The target is an archaeal-type peptidyl-tRNA hydrolase from Polyangiales.

Target sequence: MDASDGLDDAALWAAFTGKTLTHAQWTHRAHLRVAWLHLSRWSLDEAHLRMRAAIIRLNEVHGLEETPARGYFETLTRVWLVLVAAARRERACASSLAFLHAFPSLLDREAPLRFYTRERLMSAHARSVWVEPDRAPLPEP

Starting minibinder: MLTRTQKILLKEVREVLKEYGADSAEDVEILRPIPVEDDKYRYHILVEINGKLIEKKVDIDKAIVEED

The predicted pose of the binder on its target:
Amino acid sequence: MDASDGLDDAALWAAFTGKTLTHAQWTHRAHLRVAWLHLSRWSLDEAHLRMRAAIIRLNEVHGLEETPARGYFETLTRVWLVLVAAARRERACASSLAFLHAFPSLLDREAPLRFYTRERLMSAHARSVWVEPDRAPLPEP
Amino acid sequence: MLTRTQKILLKEVREVLKEYGADSAEDVEILRPIPVEDDKYRYHILVEINGKLIEKKVDIDKAIVEED
């Protein structure tokens, strides 16, 4: 069982925004659930801004170093938000856990590589700013 | 008393307030820097004015930030 699955949406939201979510709880499933929760409250652009801030602060609390290869990545974060937004548009769900159940393909951490080469996605430039995909267009959010 | 980095960041906060016609913000957060291209650190300044969250990105030379 994933370390974050025991948190319902209210508890997950409180732990994420209050920066009490542990590093062990900050899993891929937790990232997707938090993305879904932000998109349930805000537009894509507003969700991205708020998630950027929250991810940077949470990484700091966890003692994670910001390096060219580690930390907050601008393009990758936006890509995941777009994928979650597109899935949300396809099917309404009552909770973030129900959302993950409905869209198991999002659990594949390599899903962004359908749209980007690894070289472009992990580049210093893509870390700093939005860059367009080089393999296939992203779905409509 | 303030470092060069702090002076730069505070000036940018004041510019955001001026741009939005505000005497003060409900909240100001300056996130820890992220290394970016061209030997710079990127700071994200978050300013809350009348319930709206505004972000300003400020890139500062690593040499300035690391000098103290």

All the structures and binding effects described here are computed, not measured.

Once L31->H is in the binder, predicted affinity is far lower. L31 sits in a loop and rests against the target's A53 and I56. Histidine keeps A53 but trades I56 for R57, and the binder's E29 loses its salt bridge to that arginine. A polar ring probably suits this hydrophobic patch poorly. The starting design remains the baseline.

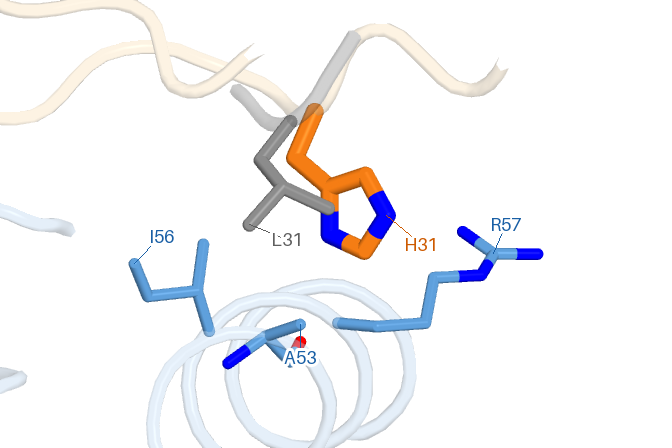
L31->H, with the old side chain in gray, the new one in orange and the target's A53, I56 and R57 in blue. Only one of the repeated predictions is pictured each time, with dashes for its possible hydrogen bonds; the text counts only contacts that most of the models share.

Against the target, the E37->P variant is predicted to perform better than the baseline. The glutamate, in the binder's second strand, touches the target's A124 and hydrogen-bonds to H125, while proline keeps only A124. The contacts don't explain the gain, though proline may hold the backbone in a useful shape. This design becomes the baseline.

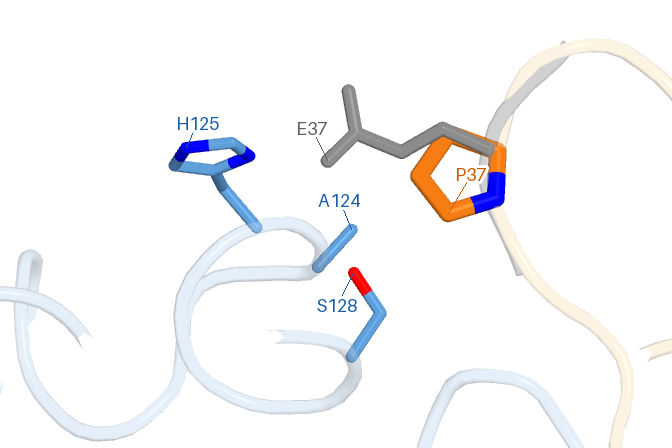
E37->P beside the target's A124, H125 and S128.

Next is P37->Q + L46->M, and computed affinity worsens. Glutamine gives up the contact with the target's A124. In the third strand, methionine settles against the target's L49 and A53, which leucine only grazes. Losing the proline may outweigh that closer fit, but the two effects can't be separated, and neither mutation is kept.

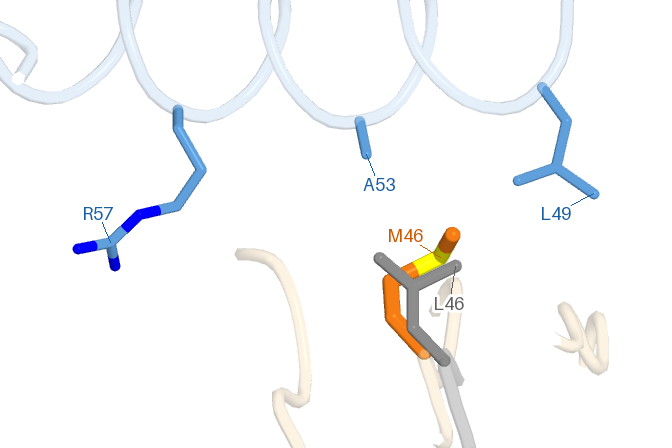
L46->M with the target's L49, A53 and R57.

With E29->V + E55->D in place, expected affinity is far lower. Valine, in the first strand, touches the target's R57 but cannot replace the salt bridge. Aspartate, in the fourth, keeps the salt bridge to the target's R52 and the contact with L49, but no longer lies along the arginine. Either loss could contribute.

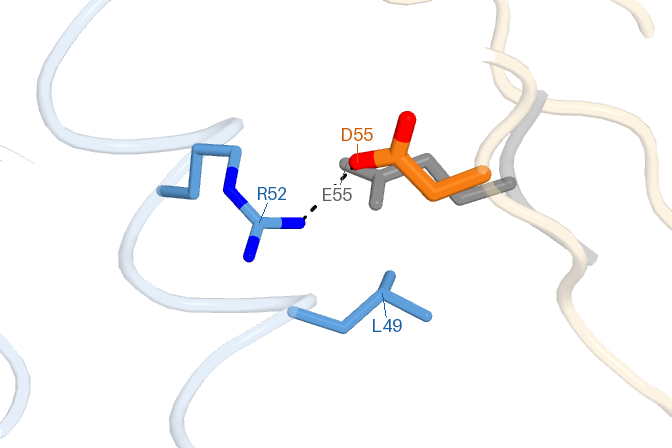
E55->D next to the target's L49 and R52.

The R42->K variant performs far worse than the baseline in the prediction. R42, in the third strand, hydrogen-bonds to the backbone of the target's S128, and with lysine the binder cannot be placed reliably. Since the charge is unchanged, arginine's reach and hydrogen-bonding geometry are probably what matter.

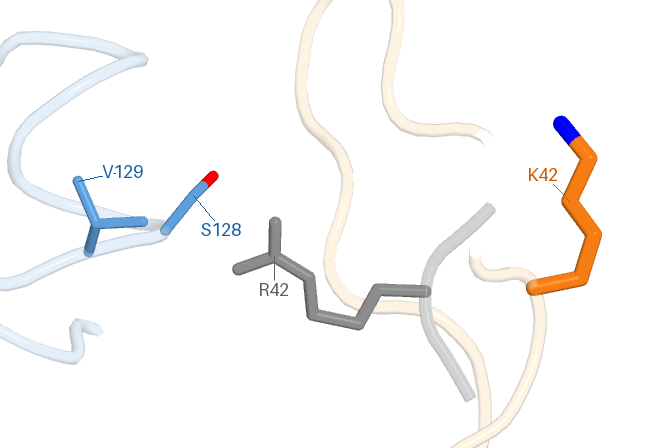
R42->K near the target's S128 and V129.

For L31->W + E55->S, modelled affinity drops steeply. There is no dependable bound structure from which to read new contacts. Tryptophan may be too bulky for leucine's place on the target's A53 and I56, and serine cannot form a salt bridge with R52, but the blame can't be assigned to either alone.

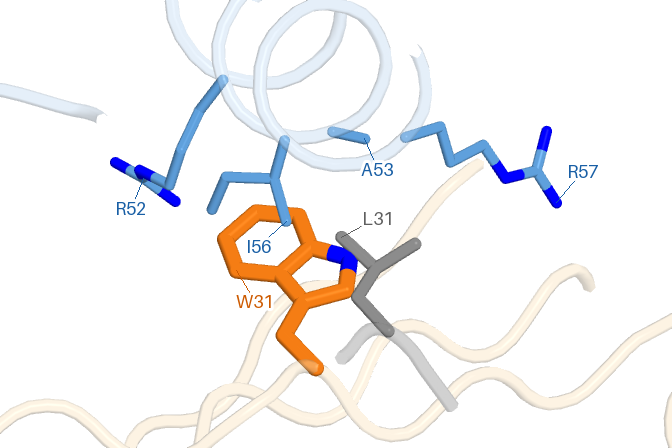
L31->W with the target's R52, A53, I56 and R57.

Once I54->V is in the sequence, predicted affinity is essentially unchanged. Although position 54 lies between two interface residues in the fourth strand, neither side chain makes lasting contact with the target. Neighbors in a strand point in opposite directions, which likely explains the tolerance. The baseline keeps isoleucine.

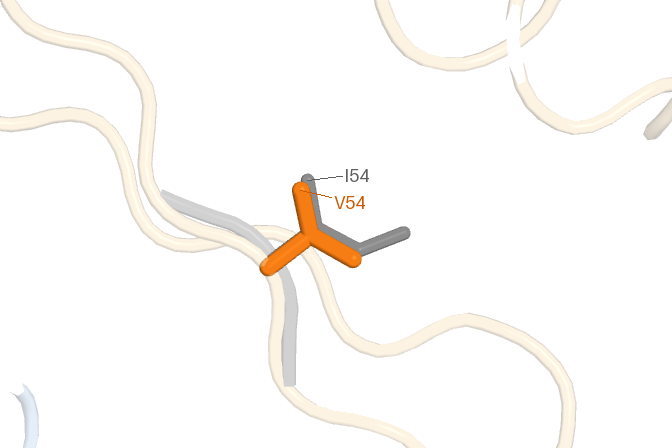
I54->V, with no target residue near enough to draw.

The E55->T variant is expected to bind less well than the baseline. Threonine still touches the target's L49, but it is short and neutral, and loses both the packing and the salt bridge with R52. A new contact between the binder's L46 and the target's A53 apparently does not compensate.

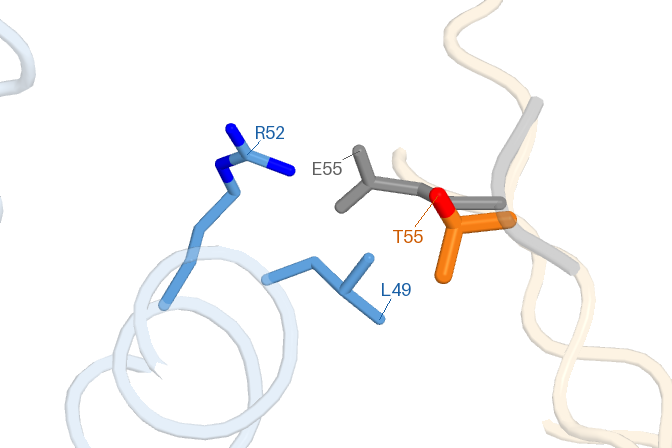
E55->T beside the target's L49 and R52.

The next design carries E29->P, and computed affinity worsens sharply. The model finds no convincing way to seat this binder. Proline removes the charge that pairs with the target's R57, and it may also disturb the first strand, since it has no backbone NH to donate a hydrogen bond.

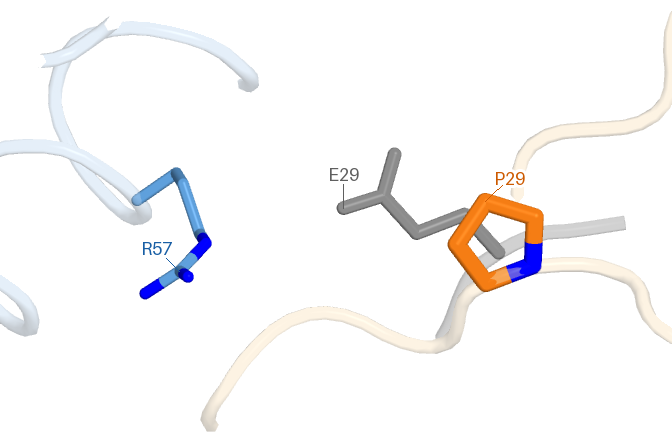
E29->P and the target's R57.

With E29->L, predicted affinity is far lower. Leucine leans on the target's R57 without balancing its charge. The binder's L31, R32 and P35 gain packing against the target's R57, E66 and P68 respectively, to no avail. Every replacement at position 29 removes the salt bridge and belongs to a much poorer design, which suggests that the charge is what counts.

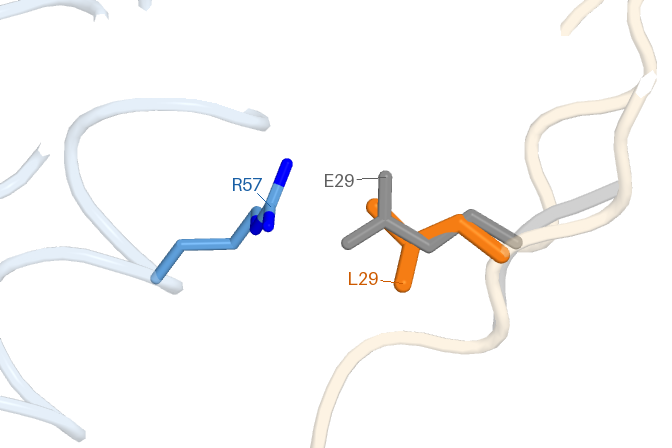
E29->L alongside the target's R57.

Against the target, the E55->R variant is modelled to perform far worse than the baseline. No trustworthy complex emerges. The mutation puts a positive charge where glutamate pairs with the target's R52, so attraction presumably turns to repulsion. That would explain why it costs more than neutral threonine does.

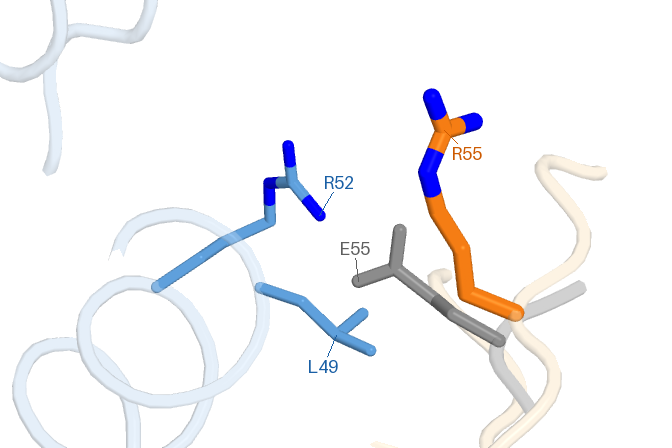
E55->R with the target's L49 and R52.

On to L46->V, where expected affinity declines. Leucine only brushes the target's L49, A53 and R57, and valine brushes just L49 and A53. Meanwhile the binder's L31 gains contact with the target's R57, and P35 with P68. These small shifts don't account for the loss, and leucine stays.

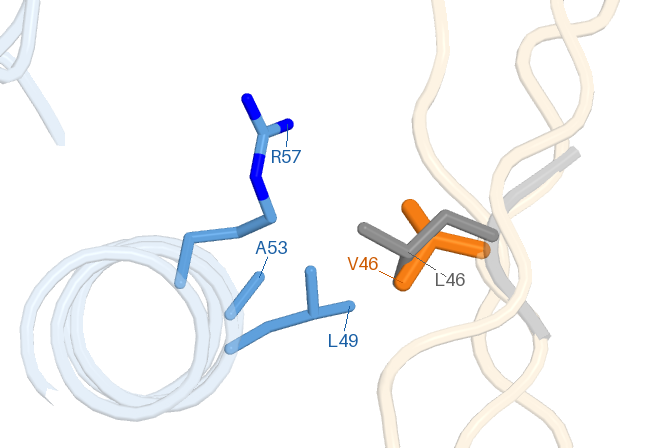
L46->V near the target's L49, A53 and R57.

Once E12->N + H44->F is in the sequence, predicted affinity is higher. Position 12, in the binder's first helix, has no stable target contact before or after. In the third strand, histidine lies against the target's R52, whereas phenylalanine covers both R52 and I56. The binder's I34 lets go of I56, and P35 gains the target's P68 and R127.

An aromatic, nonpolar ring is a natural partner for an arginine and an isoleucine side by side, so F44 is a plausible source of the gain, but neither mutation is tested alone. Both go into the new baseline.

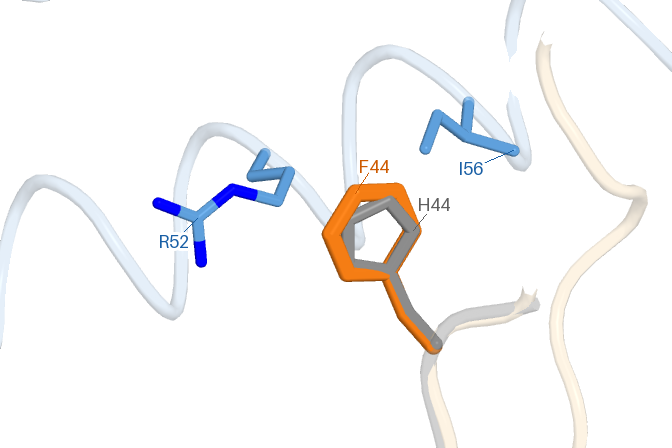
H44->F with the target's R52 and I56.

The P33->R + F44->L variant is predicted to perform far worse than the new baseline. Its placement on the target is too uncertain to interpret. Leucine removes the flat ring over the target's R52 and I56, while arginine replaces a loop proline that only skims E66 but may shape the backbone. Either could be responsible.

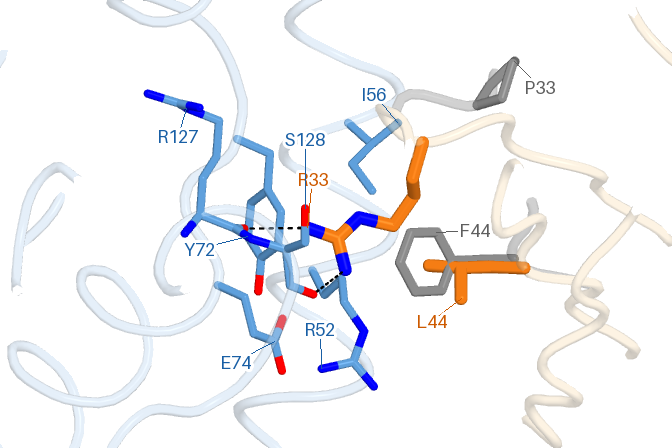
P33->R + F44->L among the target's R52, I56, Y72, E74, R127 and S128.

E55->T returns, now with F44 present, and computed affinity worsens. As before, threonine keeps the target's L49 and loses R52 entirely. A phenylalanine against that arginine does not seem to make the salt bridge dispensable, so glutamate is retained.

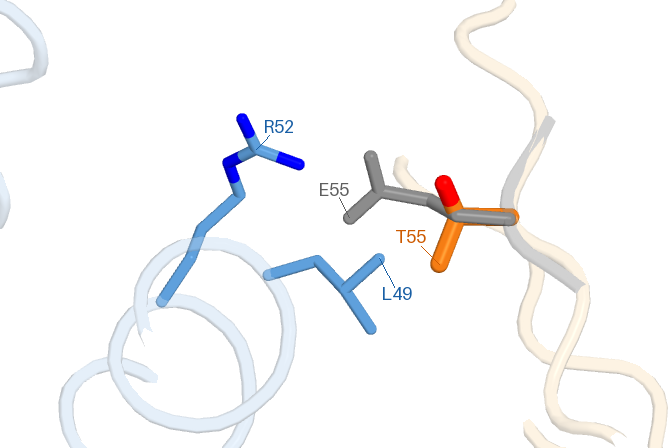
E55->T in the F44 background, beside the target's L49 and R52.

With D61->P, modelled affinity stays about the same. This position is further along the fourth strand, and neither residue engages the target steadily. Proline appears to be tolerated here but offers no clear gain, so it is not carried forward.

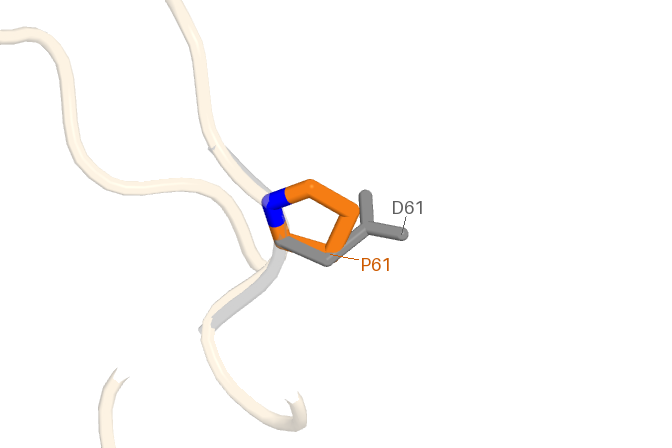
D61->P, with no target residue close enough to show.

Against the target, the L31->F + R32->K variant is expected to do worse than the baseline. Phenylalanine keeps the target's A53 and I56 and adds R57. In the same loop, R32 touches the target's E60, hydrogen-bonds to the L64 backbone and forms a salt bridge with E66, but lysine retains only E60. Those lost polar contacts are the likelier cause, though phenylalanine may contribute.

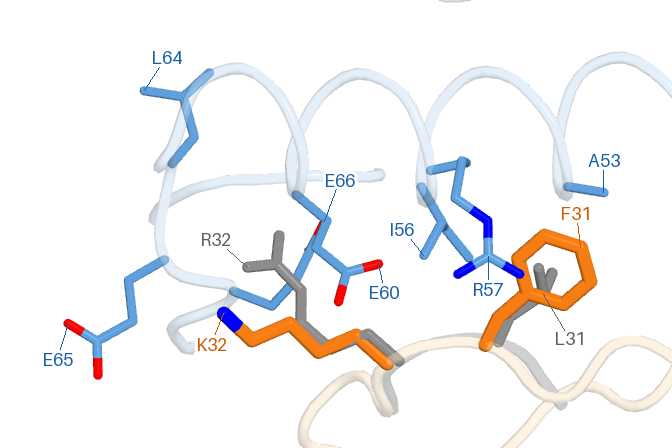
L31->F + R32->K with the target's A53, I56, R57, E60, L64, E65 and E66.

For R32->K + L53->F, predicted affinity falls. Lysine again loses the target's L64 and E66. The binder's L53, in the fourth strand, rests on the target's L49 and R50, and phenylalanine holds only R50. R32->K is never tested alone, but the same lost contacts in both weaker designs argue for arginine.

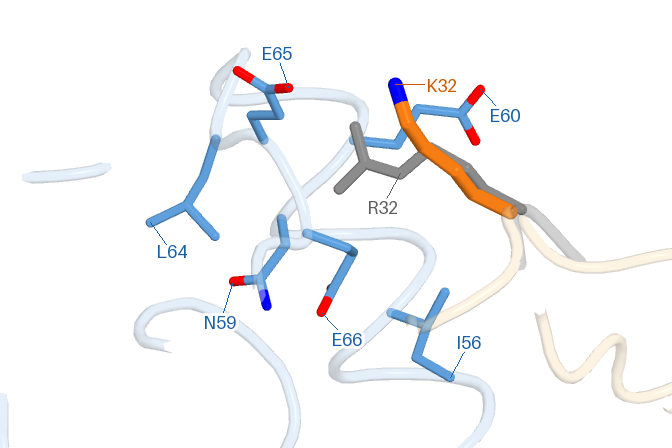
R32->K with the target's I56, N59, E60, L64, E65 and E66.

Once V36->A is in the sequence, expected affinity is about level with the baseline. Valine, in the second strand, sits against the target's S128, which alanine hardly reaches. The binder's I34 picks up S128, and P37 shifts from the target's A124 to H125, so the neighbors may make up the difference. The mutation is not kept.

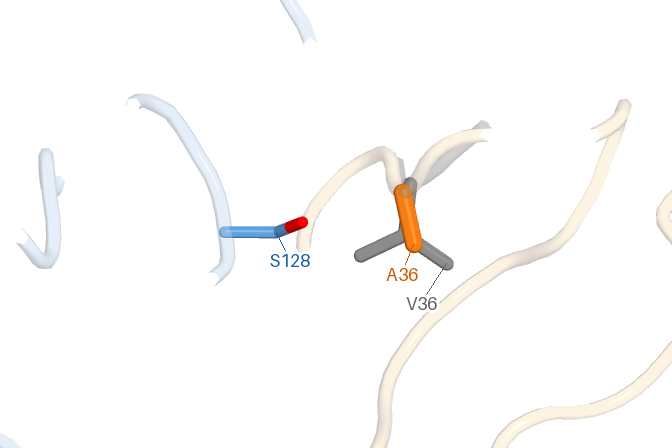
V36->A next to the target's S128.

The best design overall carries E12->N + E37->P + H44->F. It is predicted to bind far better than the starting design, and its interface is modelled with confidence.

Final sequence: MLTRTQKILLKNVREVLKEYGADSAEDVEILRPIPVPDDKYRYFILVEINGKLIEKKVDIDKAIVEED

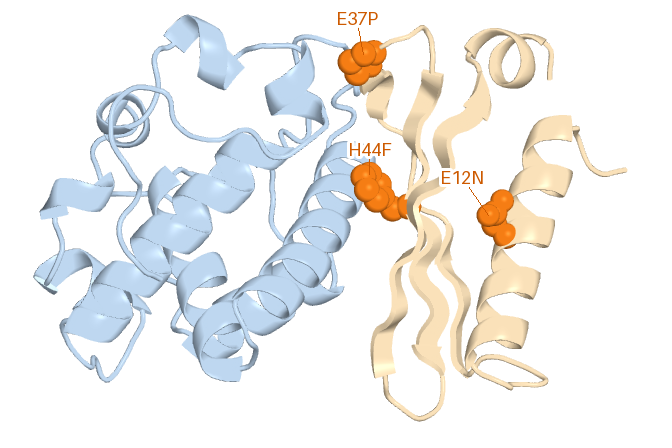
The final complex, with the target in pale blue, the binder in pale orange and the side chains that differ from the start as orange spheres.

For this target, the predictions favor a binder that answers its exposed charges with well-matched side chains. Glutamates at binder positions 29 and 55 pair with the target's R57 and R52. Arginine at 32 reaches the target's E66 and the L64 backbone, and arginine at 42 reaches the S128 backbone. Lysine fares badly at 42 and looks a poor substitute at 32.

Around these polar anchors, the models prefer a close nonpolar fit: leucine at 31 on the target's A53 and I56, leucine at 53 on L49 and R50, leucine at 46 near the same helix, and probably phenylalanine at 44 across R52 and I56. The binder's I34 and P35 add contacts around the target's E66, and proline at 37, beside A124, does better than the original glutamate. Binder positions 36, 54 and 61 tolerate the mutations tried.

The things to avoid are neutral residues at 29 and 55, a polar ring at 31, and a positive charge at 55 facing the target's R52. The binder's K57 still lies close to that arginine, a possible repulsion that no design tests. Extra packing is not predicted to rescue any design here that gives up a salt bridge.